# A nanobody on the helical face of a TfoX/Sxy protein

The surface this nanobody covers is mostly helical, with an adjoining strand and short loops, and it mixes hydrophobic, polar and charged side chains. It belongs to a TfoX/Sxy family protein from Cyanobacteriota.

Target sequence: MDPEKVRFRDEMVRCLNQVAPVTARGMFGGYGLYCEGVMFALIAYNTLYFKVDDGNRQDYIDAGMGPFVYEGKGKPIQMSYYQLPETVLNEVPLLAEWVEKSHAAGRRAKQGKKGKRQKAKGRKQIQD

Starting nanobody: EVQLVESGGGLVQPGGSLRLSCAASGVTGRIRFAGWFRQAPGKGREFVATHLFFFSDSRTNYADSVKGRFTISRDNAGNSVYLQMNSLRAEDTAVYYCLFVFRSPNSGSRNSYYWGQGTQVTVSS

Co-folded model of the target and the binder:
Amino acid sequence: MDPEKVRFRDEMVRCLNQVAPVTARGMFGGYGLYCEGVMFALIAYNTLYFKVDDGNRQDYIDAGMGPFVYEGKGKPIQMSYYQLPETVLNEVPLLAEWVEKSHAAGRRAKQGKKGKRQKAKGRKQIQD
Amino acid sequence: EVQLVESGGGLVQPGGSLRLSCAASGVTGRIRFAGWFRQAPGKGREFVATHLFFFSDSRTNYADSVKGRFTISRDNAGNSVYLQMNSLRAEDTAVYYCLFVFRSPNSGSRNSYYWGQGTQVTVSS
Repeated sequence: MDPEKVRFRDEMVRCLNQVAPVTARGMFGGYGLYCEGVMFALIAYNTLYFKVDDGNRQDYIDAGMGPFVYEGKGKPIQMSYYQLPETVLNEVPLLAEWVEKSHAAGRRAKQGKKGKRQKAKGRKQIQD
Repeated sequence: EVQLVESGGGLVQPGGSLRLSCAASGVTGRIRFAGWFRQAPGKGREFVATHLFFFSDSRTNYADSVKGRFTISRDNAGNSVYLQMNSLRAEDTAVYYCLFVFRSPNSGSRNSYYWGQGTQVTVSS
């Protein structure tokens, strides 16, 4: 195991444990990150990615973040995980919010529910 | 306006106990996260214990350094959080801060968060 990957994993898990009980499991090329049995994030190439669905995708687009793309032997495969902004990682209250949303997205995916989801696009959100 | 009142800090001998309280008033949203963080002189603020409301029920989380000694709890109403601190050690000396995160019941609102002003805990013989 590459020591730099282990150090990055340990630091990310430490940061995330400020807001939720998080564990890491080895995966091809990186780590899956779990809270309460739900994979809500992954680490690849020393970069932290959070699970995204229609419920939280706009937050990442607004922050200029893009999806994790796996480059196998064929064509690039776009995963439903987006890079977490450093500004969120460094602000505990924001990190708590974004962890909760990604955990909810991971929970929906684990349950296998494919029901209709209303788009969140076009709804203005205001922090008071 | 939301206000947080922290209390329960003080000076205690090693092995002693303290109970911290943090009460939120003026809240109209649902609690999503509440917890305790601490900052020792010359160090960054660190996680101690949190209450998570990511599901229909709440869960607790503790820093490794306090597991088995500290217990986070809350009122049934959910607007006060407590930290029972047992078997205190010199390294527990810090200013302790509570944090609350709320979500408006109306759709389209983002979470709001509030830090307490801090309460000093000093563990010294």

All structures and binding effects here are computed predictions, not measurements. Residues are numbered sequentially along each chain, without an antibody numbering scheme. Each variant is built on, and compared with, the best design so far.

## CDR3 and its neighboring loops

Is R110N, in CDR3, predicted to let the binder engage the target more strongly? No, much less strongly. Binder Arg110 lies near the like charge of target Lys101, so a neutral side chain might seem helpful, yet the variant has no reliable pose. That contact does not explain the loss.

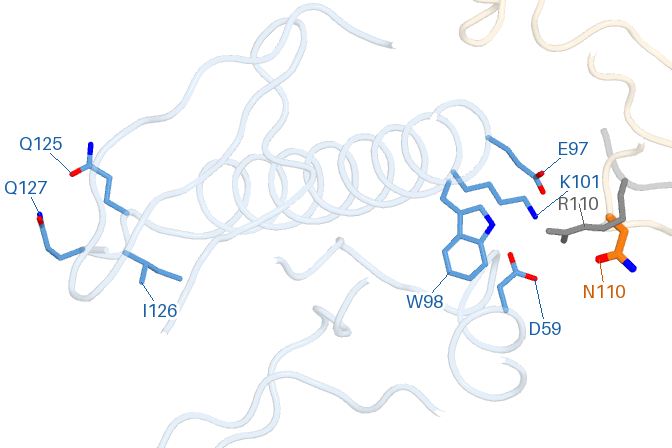
R110N near target Asp59, Glu97 and Lys101, with the old side chain gray, the new one orange and target residues blue. Here and below, any dashes link polar atoms that lie close in one sampled model; only those that persist from model to model count as bonds in the text.

Are F33L, T50S, F53Y and Y113F together predicted to strengthen or weaken binding? They weaken it greatly, leaving the placement uncertain. Binder Phe33 originally rests on target Val19 and Ala96, and binder Tyr113 on target Pro93, while the other two residues only graze the surface. No single substitution can be blamed.

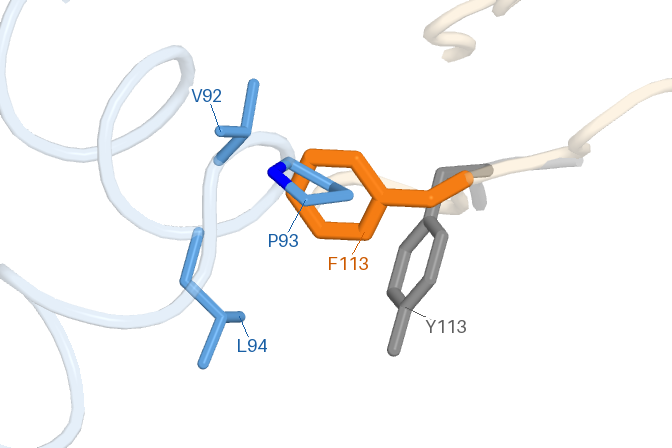
Y113F, overlaid on the earlier pose, near target Val92, Pro93 and Leu94.

Does combining F55A, G108N, S112I and Y113F improve predicted affinity? No, it drops sharply, and no dependable pose emerges. Alanine removes the CDR2 ring that lies against target Glu36, His103 and Arg107. That is a plausible cost, although three CDR3 substitutions accompany it.

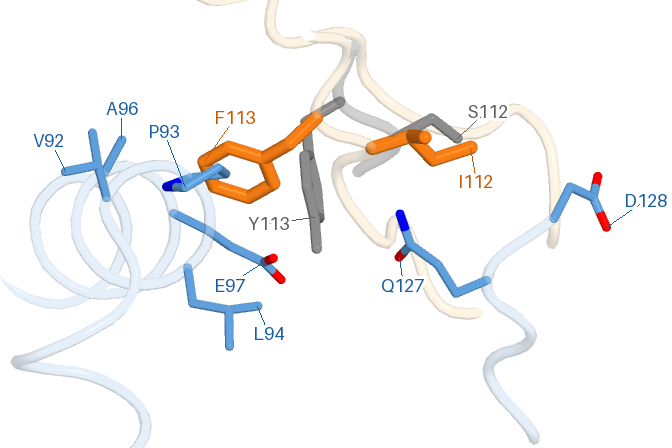
Y113F and S112I, overlaid on the earlier pose, near target Pro93, Ala96 and Glu97.

Is modelled binding preserved, improved or reduced following S107H in CDR3? It is greatly reduced. Binder Ser107 has no lasting contact to lose and the variant cannot be placed reliably, so contacts offer no explanation.

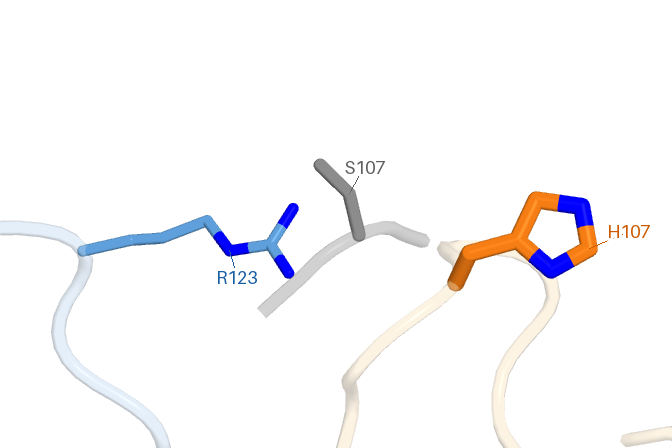
S107H, overlaid on the earlier pose, near target Arg123.

Would R110V be expected to outcompete the best design so far? No, it would plausibly lose by a wide margin, again without a settled pose. Both polar and hydrophobic replacements fare badly, suggesting that the binder's arginine contributes something that outweighs its proximity to target Lys101.

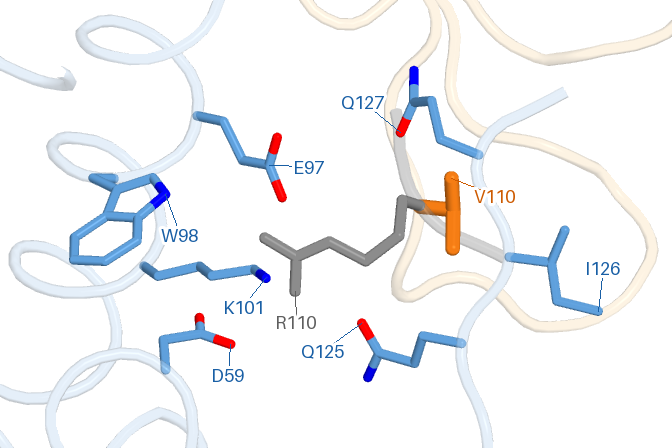
R110V, overlaid on the earlier pose, near target Asp59, Glu97 and Lys101.

## The patch around target Val19 and Pro93

Does F33T, in CDR1, hold the target more tightly in the model? Seemingly not; its grip loosens greatly. The binder's phenylalanine covers target Val19 and Ala96, whereas the threonine variant has no clear placement. A small, partly polar side chain may cover that hydrophobic patch too poorly in the starting arrangement.

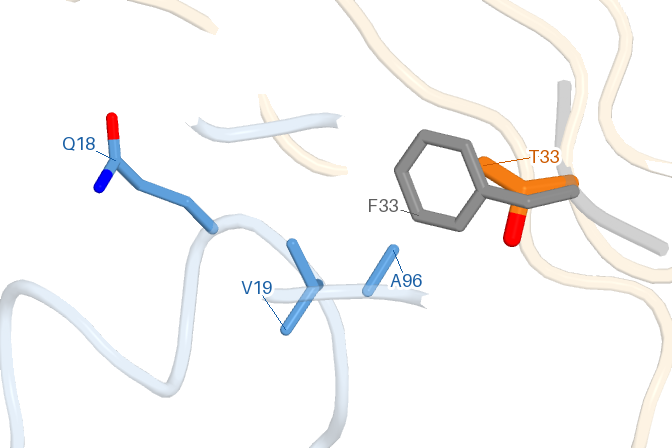
F33T near target Gln18, Val19 and Ala96.

Are F33V, F54R, R59N and G108N predicted to give stronger engagement? No, it is weaker, and the pose is uncertain. Besides shrinking binder Phe33, they remove a CDR2 ring from target Val99 and Glu100, and the salt bridge from binder Arg59 to target Glu36. These costs cannot be separated.

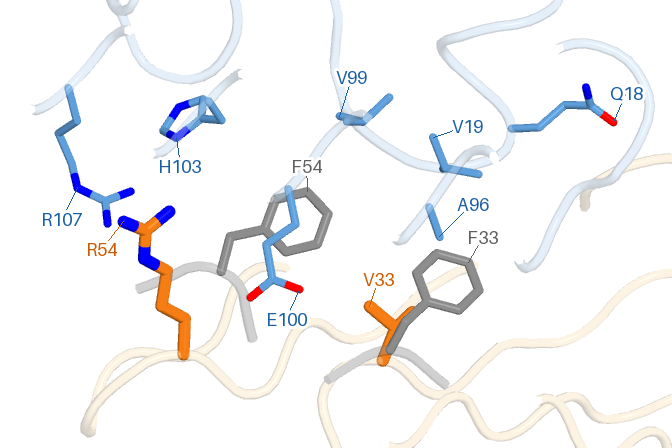
F54R and F33V, overlaid on the earlier pose, near target Val19, Ala96, Val99 and Glu100.

Is L52I, in CDR2, predicted to strengthen or weaken binding? It strengthens it and is carried forward. The binder's leucine touches target Ala20 and Pro21, while isoleucine settles against target Val19. The two are equal in size and both hydrophobic, so branching nearer the backbone probably gives a better fit.

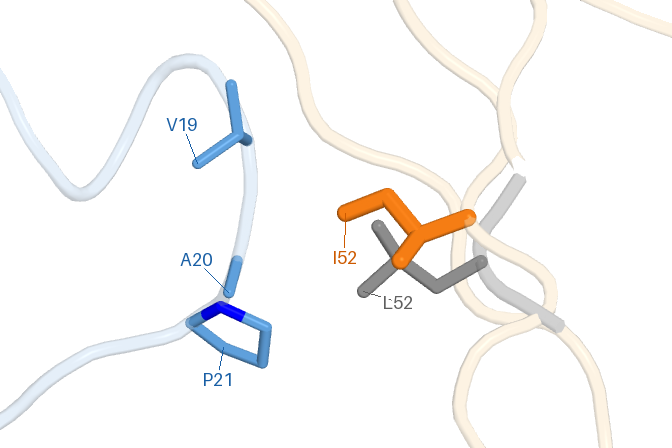
L52I beside target Val19, Ala20 and Pro21.

Does Y113G, in CDR3, improve predicted affinity? Yes, and it joins L52I in the best design so far. The tyrosine lies against target Pro93, which glycine hardly reaches. Binder Phe33 and Leu99 also lose contact with target Ala96 and Pro93, respectively. In exchange, framework residues Phe37, Phe47 and Asn61 gain packing on target Gln18, Asn17 and Pro21. Removing the ring may let the nanobody seat its framework more closely.

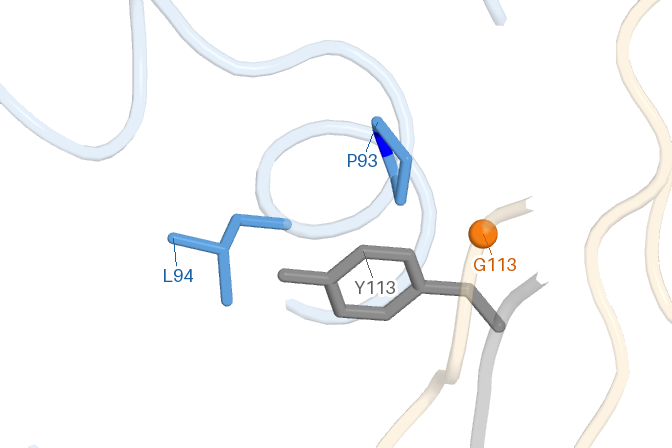
Y113G beside target Pro93 and Leu94.

## Polar contacts across the site

Is modelled binding preserved, improved or reduced by N111L in CDR3? It is reduced. Leucine keeps the packing and backbone hydrogen bond with target Glu97, but loses asparagine's hydrogen bond to the backbone of target Pro93. Binder Ser109 also loses a backbone hydrogen bond with target Lys101. In this pose, the added hydrophobic surface apparently does not repay those losses.

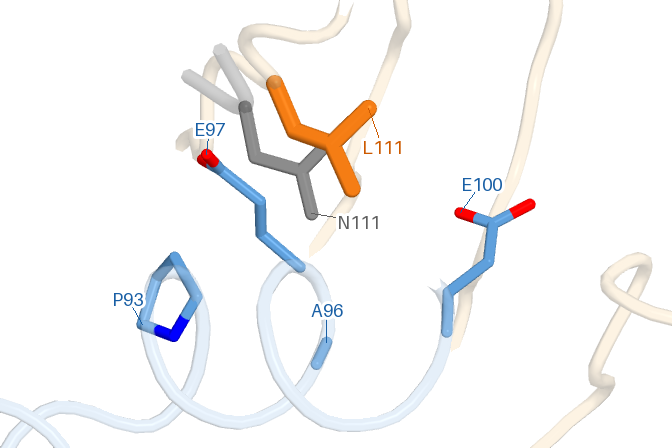
N111L near target Pro93, Ala96, Glu97 and Glu100.

Would a variant with R59Y, R110Q, N111D and G113Y be expected to outcompete the best design so far? No, it would plausibly lose heavily. Binder Tyr59 gains hydrogen bonds to the backbone of target Asn17 and Ala20, but forfeits the salt bridge to target Glu36. Binder Gln110 gives up the salt bridges that arginine makes in this design with target Asp59 and Glu97, while binder Asp111 loses hydrogen bonds and brings a negative charge against that same glutamate. Restoring Tyr113 coincides with losing the framework's recent gains. Any of these could contribute.

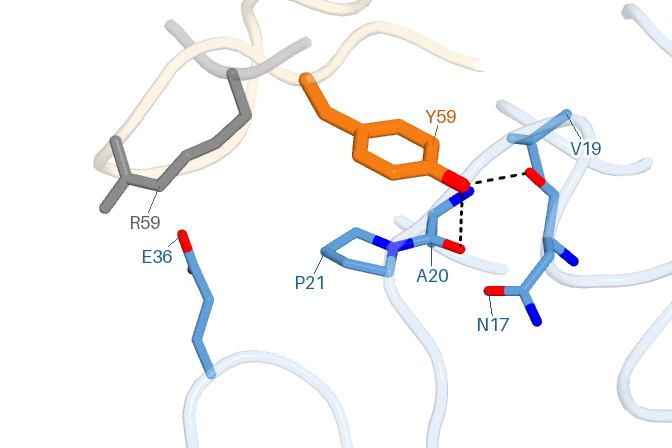
R59Y near target Asn17, Ala20, Pro21 and Glu36.

Does T50D, in CDR2, tighten the predicted grip? Seemingly not; it loosens greatly and the placement becomes unreliable. Binder Thr50 only brushes target Gln18, but a charge here may be shielded from water without a partner to compensate.

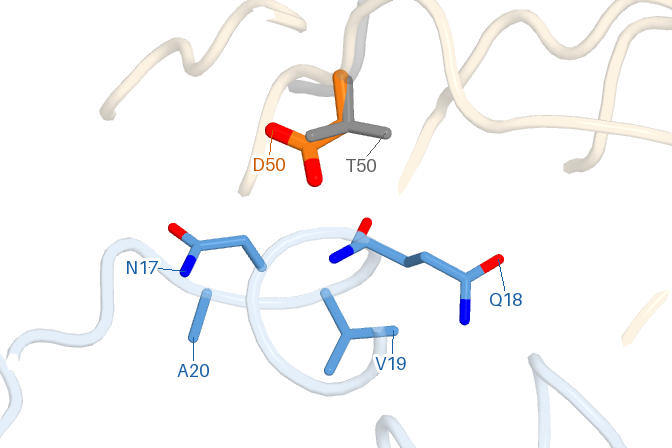
T50D, overlaid on the earlier pose, near target Asn17, Gln18, Val19 and Ala20.

Are R32Q, F33P, R103G and G113R predicted to let the binder engage more strongly? No, far less strongly, with no trustworthy pose. Binder Arg32 and Arg103 both form salt bridges with target Glu100, and both are removed. Proline also replaces a ring touching target Gln18, Val19 and Val92, so the charges cannot be singled out.

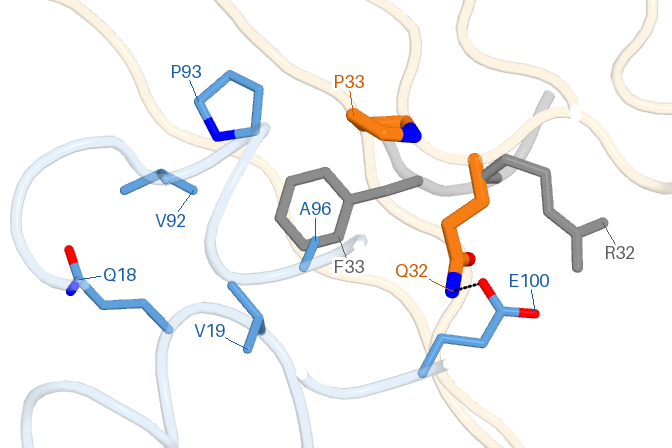
F33P and R32Q near target Gln18, Val19, Val92 and Glu100.

## CDR1, CDR2 and the edge of the site

Is D57E, in CDR2, predicted to strengthen or weaken binding? Neither; it stays about the same, and the substitution is not kept. Neither acid contacts the target steadily. Elsewhere, binder Phe54 gains packing on target Val99, while binder Ser109 loses a hydrogen bond to target Lys101.

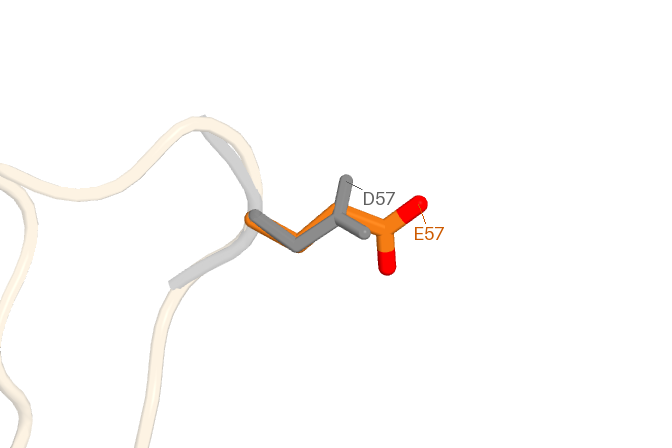
D57E, with no target residue close enough to be drawn.

Do R30T, F33L, S56E and N111L together improve predicted affinity? Yes, and all four are carried forward. The pose shifts. Binder Thr30, like the arginine before it, has no steady contact, and binder Leu33 only skims target Gln18. Binder Glu56, replacing a serine with no steady contact, meets target Glu36 through packing and a backbone hydrogen bond despite their like charges. Binder Leu111 spreads across target Ala96, Glu97 and Glu100.

Binder Arg32 and Thr50 also gain hydrogen bonds to the backbone of target Val19 and Gln18, respectively, while some framework packing is lost. Since N111L alone weakens modelled binding, its effect probably depends on the accompanying substitutions and the new pose. The gain belongs to the combination.

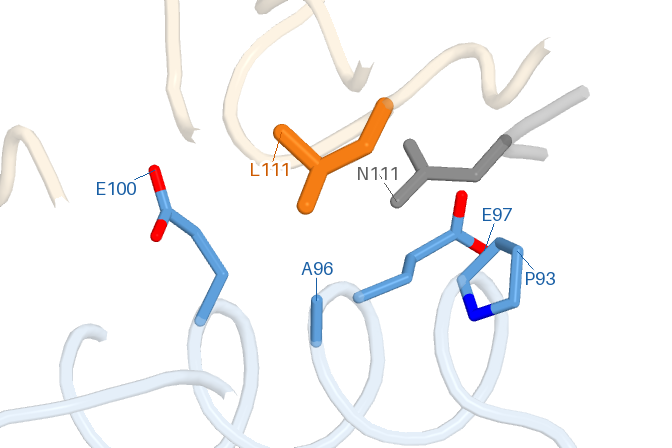
N111L near target Pro93, Ala96, Glu97 and Glu100.

Is modelled binding preserved, improved or reduced following G29S in CDR1? It is preserved, and the binder keeps its glycine. Neither residue has a lasting target contact, which fits the unchanged outcome.

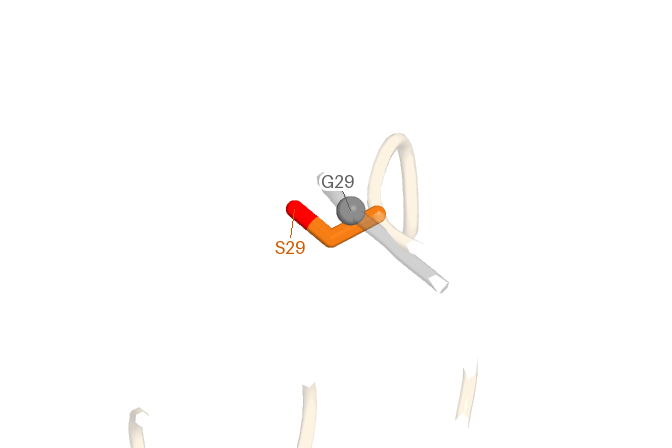
G29S, with no target residue near enough to be shown.

Would D57E, tried in the shifted pose, be expected to outcompete the best design so far? Plausibly not; they look evenly matched, and aspartate stays. Both acids now lie against target Pro21 and Glu36, with a backbone hydrogen bond to the latter. The extra methylene changes neither those contacts nor the nearness of like charges.

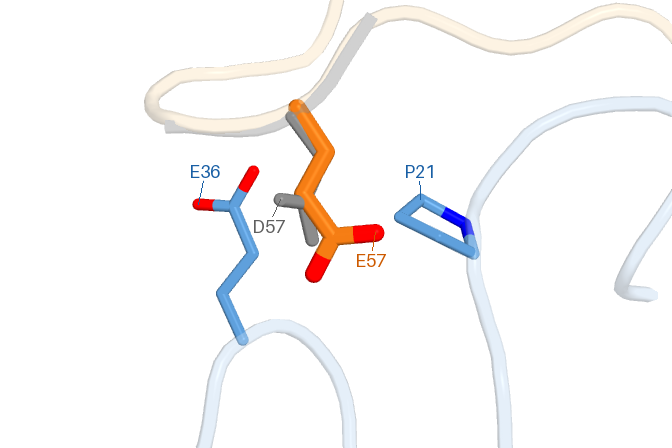
D57E beside target Pro21 and Glu36.

## What this target asks of a binder

The best design overall carries R30T, F33L, L52I, S56E, N111L and Y113G. Its modelled interface is confident, and it is predicted to bind far better than the starting nanobody.

Final sequence: EVQLVESGGGLVQPGGSLRLSCAASGVTGTIRLAGWFRQAPGKGREFVATHIFFFEDSRTNYADSVKGRFTISRDNAGNSVYLQMNSLRAEDTAVYYCLFVFRSPNSGSRLSGYWGQGTQVTVSS

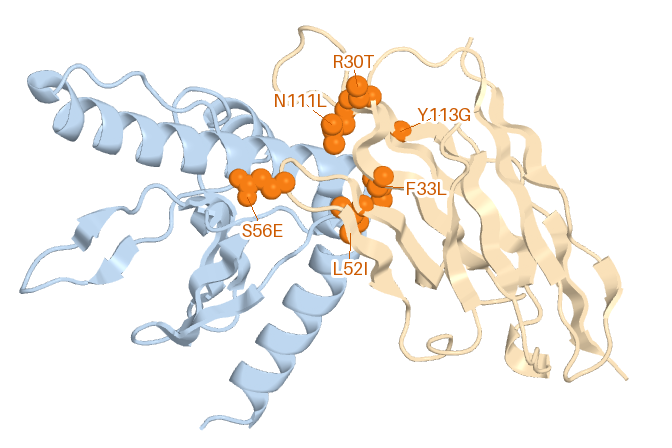
The final complex, with the target pale blue, the binder pale orange and side chains that differ from the start as orange spheres.

The predictions favor hydrophobic cover over two target patches. Binder Ile52 and Phe54 cover the stretch from target Val19 to Pro21, while binder Phe37, Leu99, Val101 and Trp115 share target Val92 and Pro93. Binder Phe55 lies against target Glu100 and His103. Shape matters as well as bulk: isoleucine is preferred to leucine at binder position 52, and glycine to tyrosine at 113.

Polar contacts complete the modelled interface. Binder Arg32 and Arg103 pair with target Glu100, and binder Arg32, Thr50 and Asn61 hydrogen-bond to the target backbone from Asn17 to Val19. Binder residues 55 to 57 make backbone hydrogen bonds with target Glu36, with either acid tolerated at 57.

The predictions argue against replacing binder Arg110, or introducing aspartate at 50, histidine at 107 or threonine at 33. They support leucine at binder positions 33 and 111 only in combination with Thr30 and Glu56.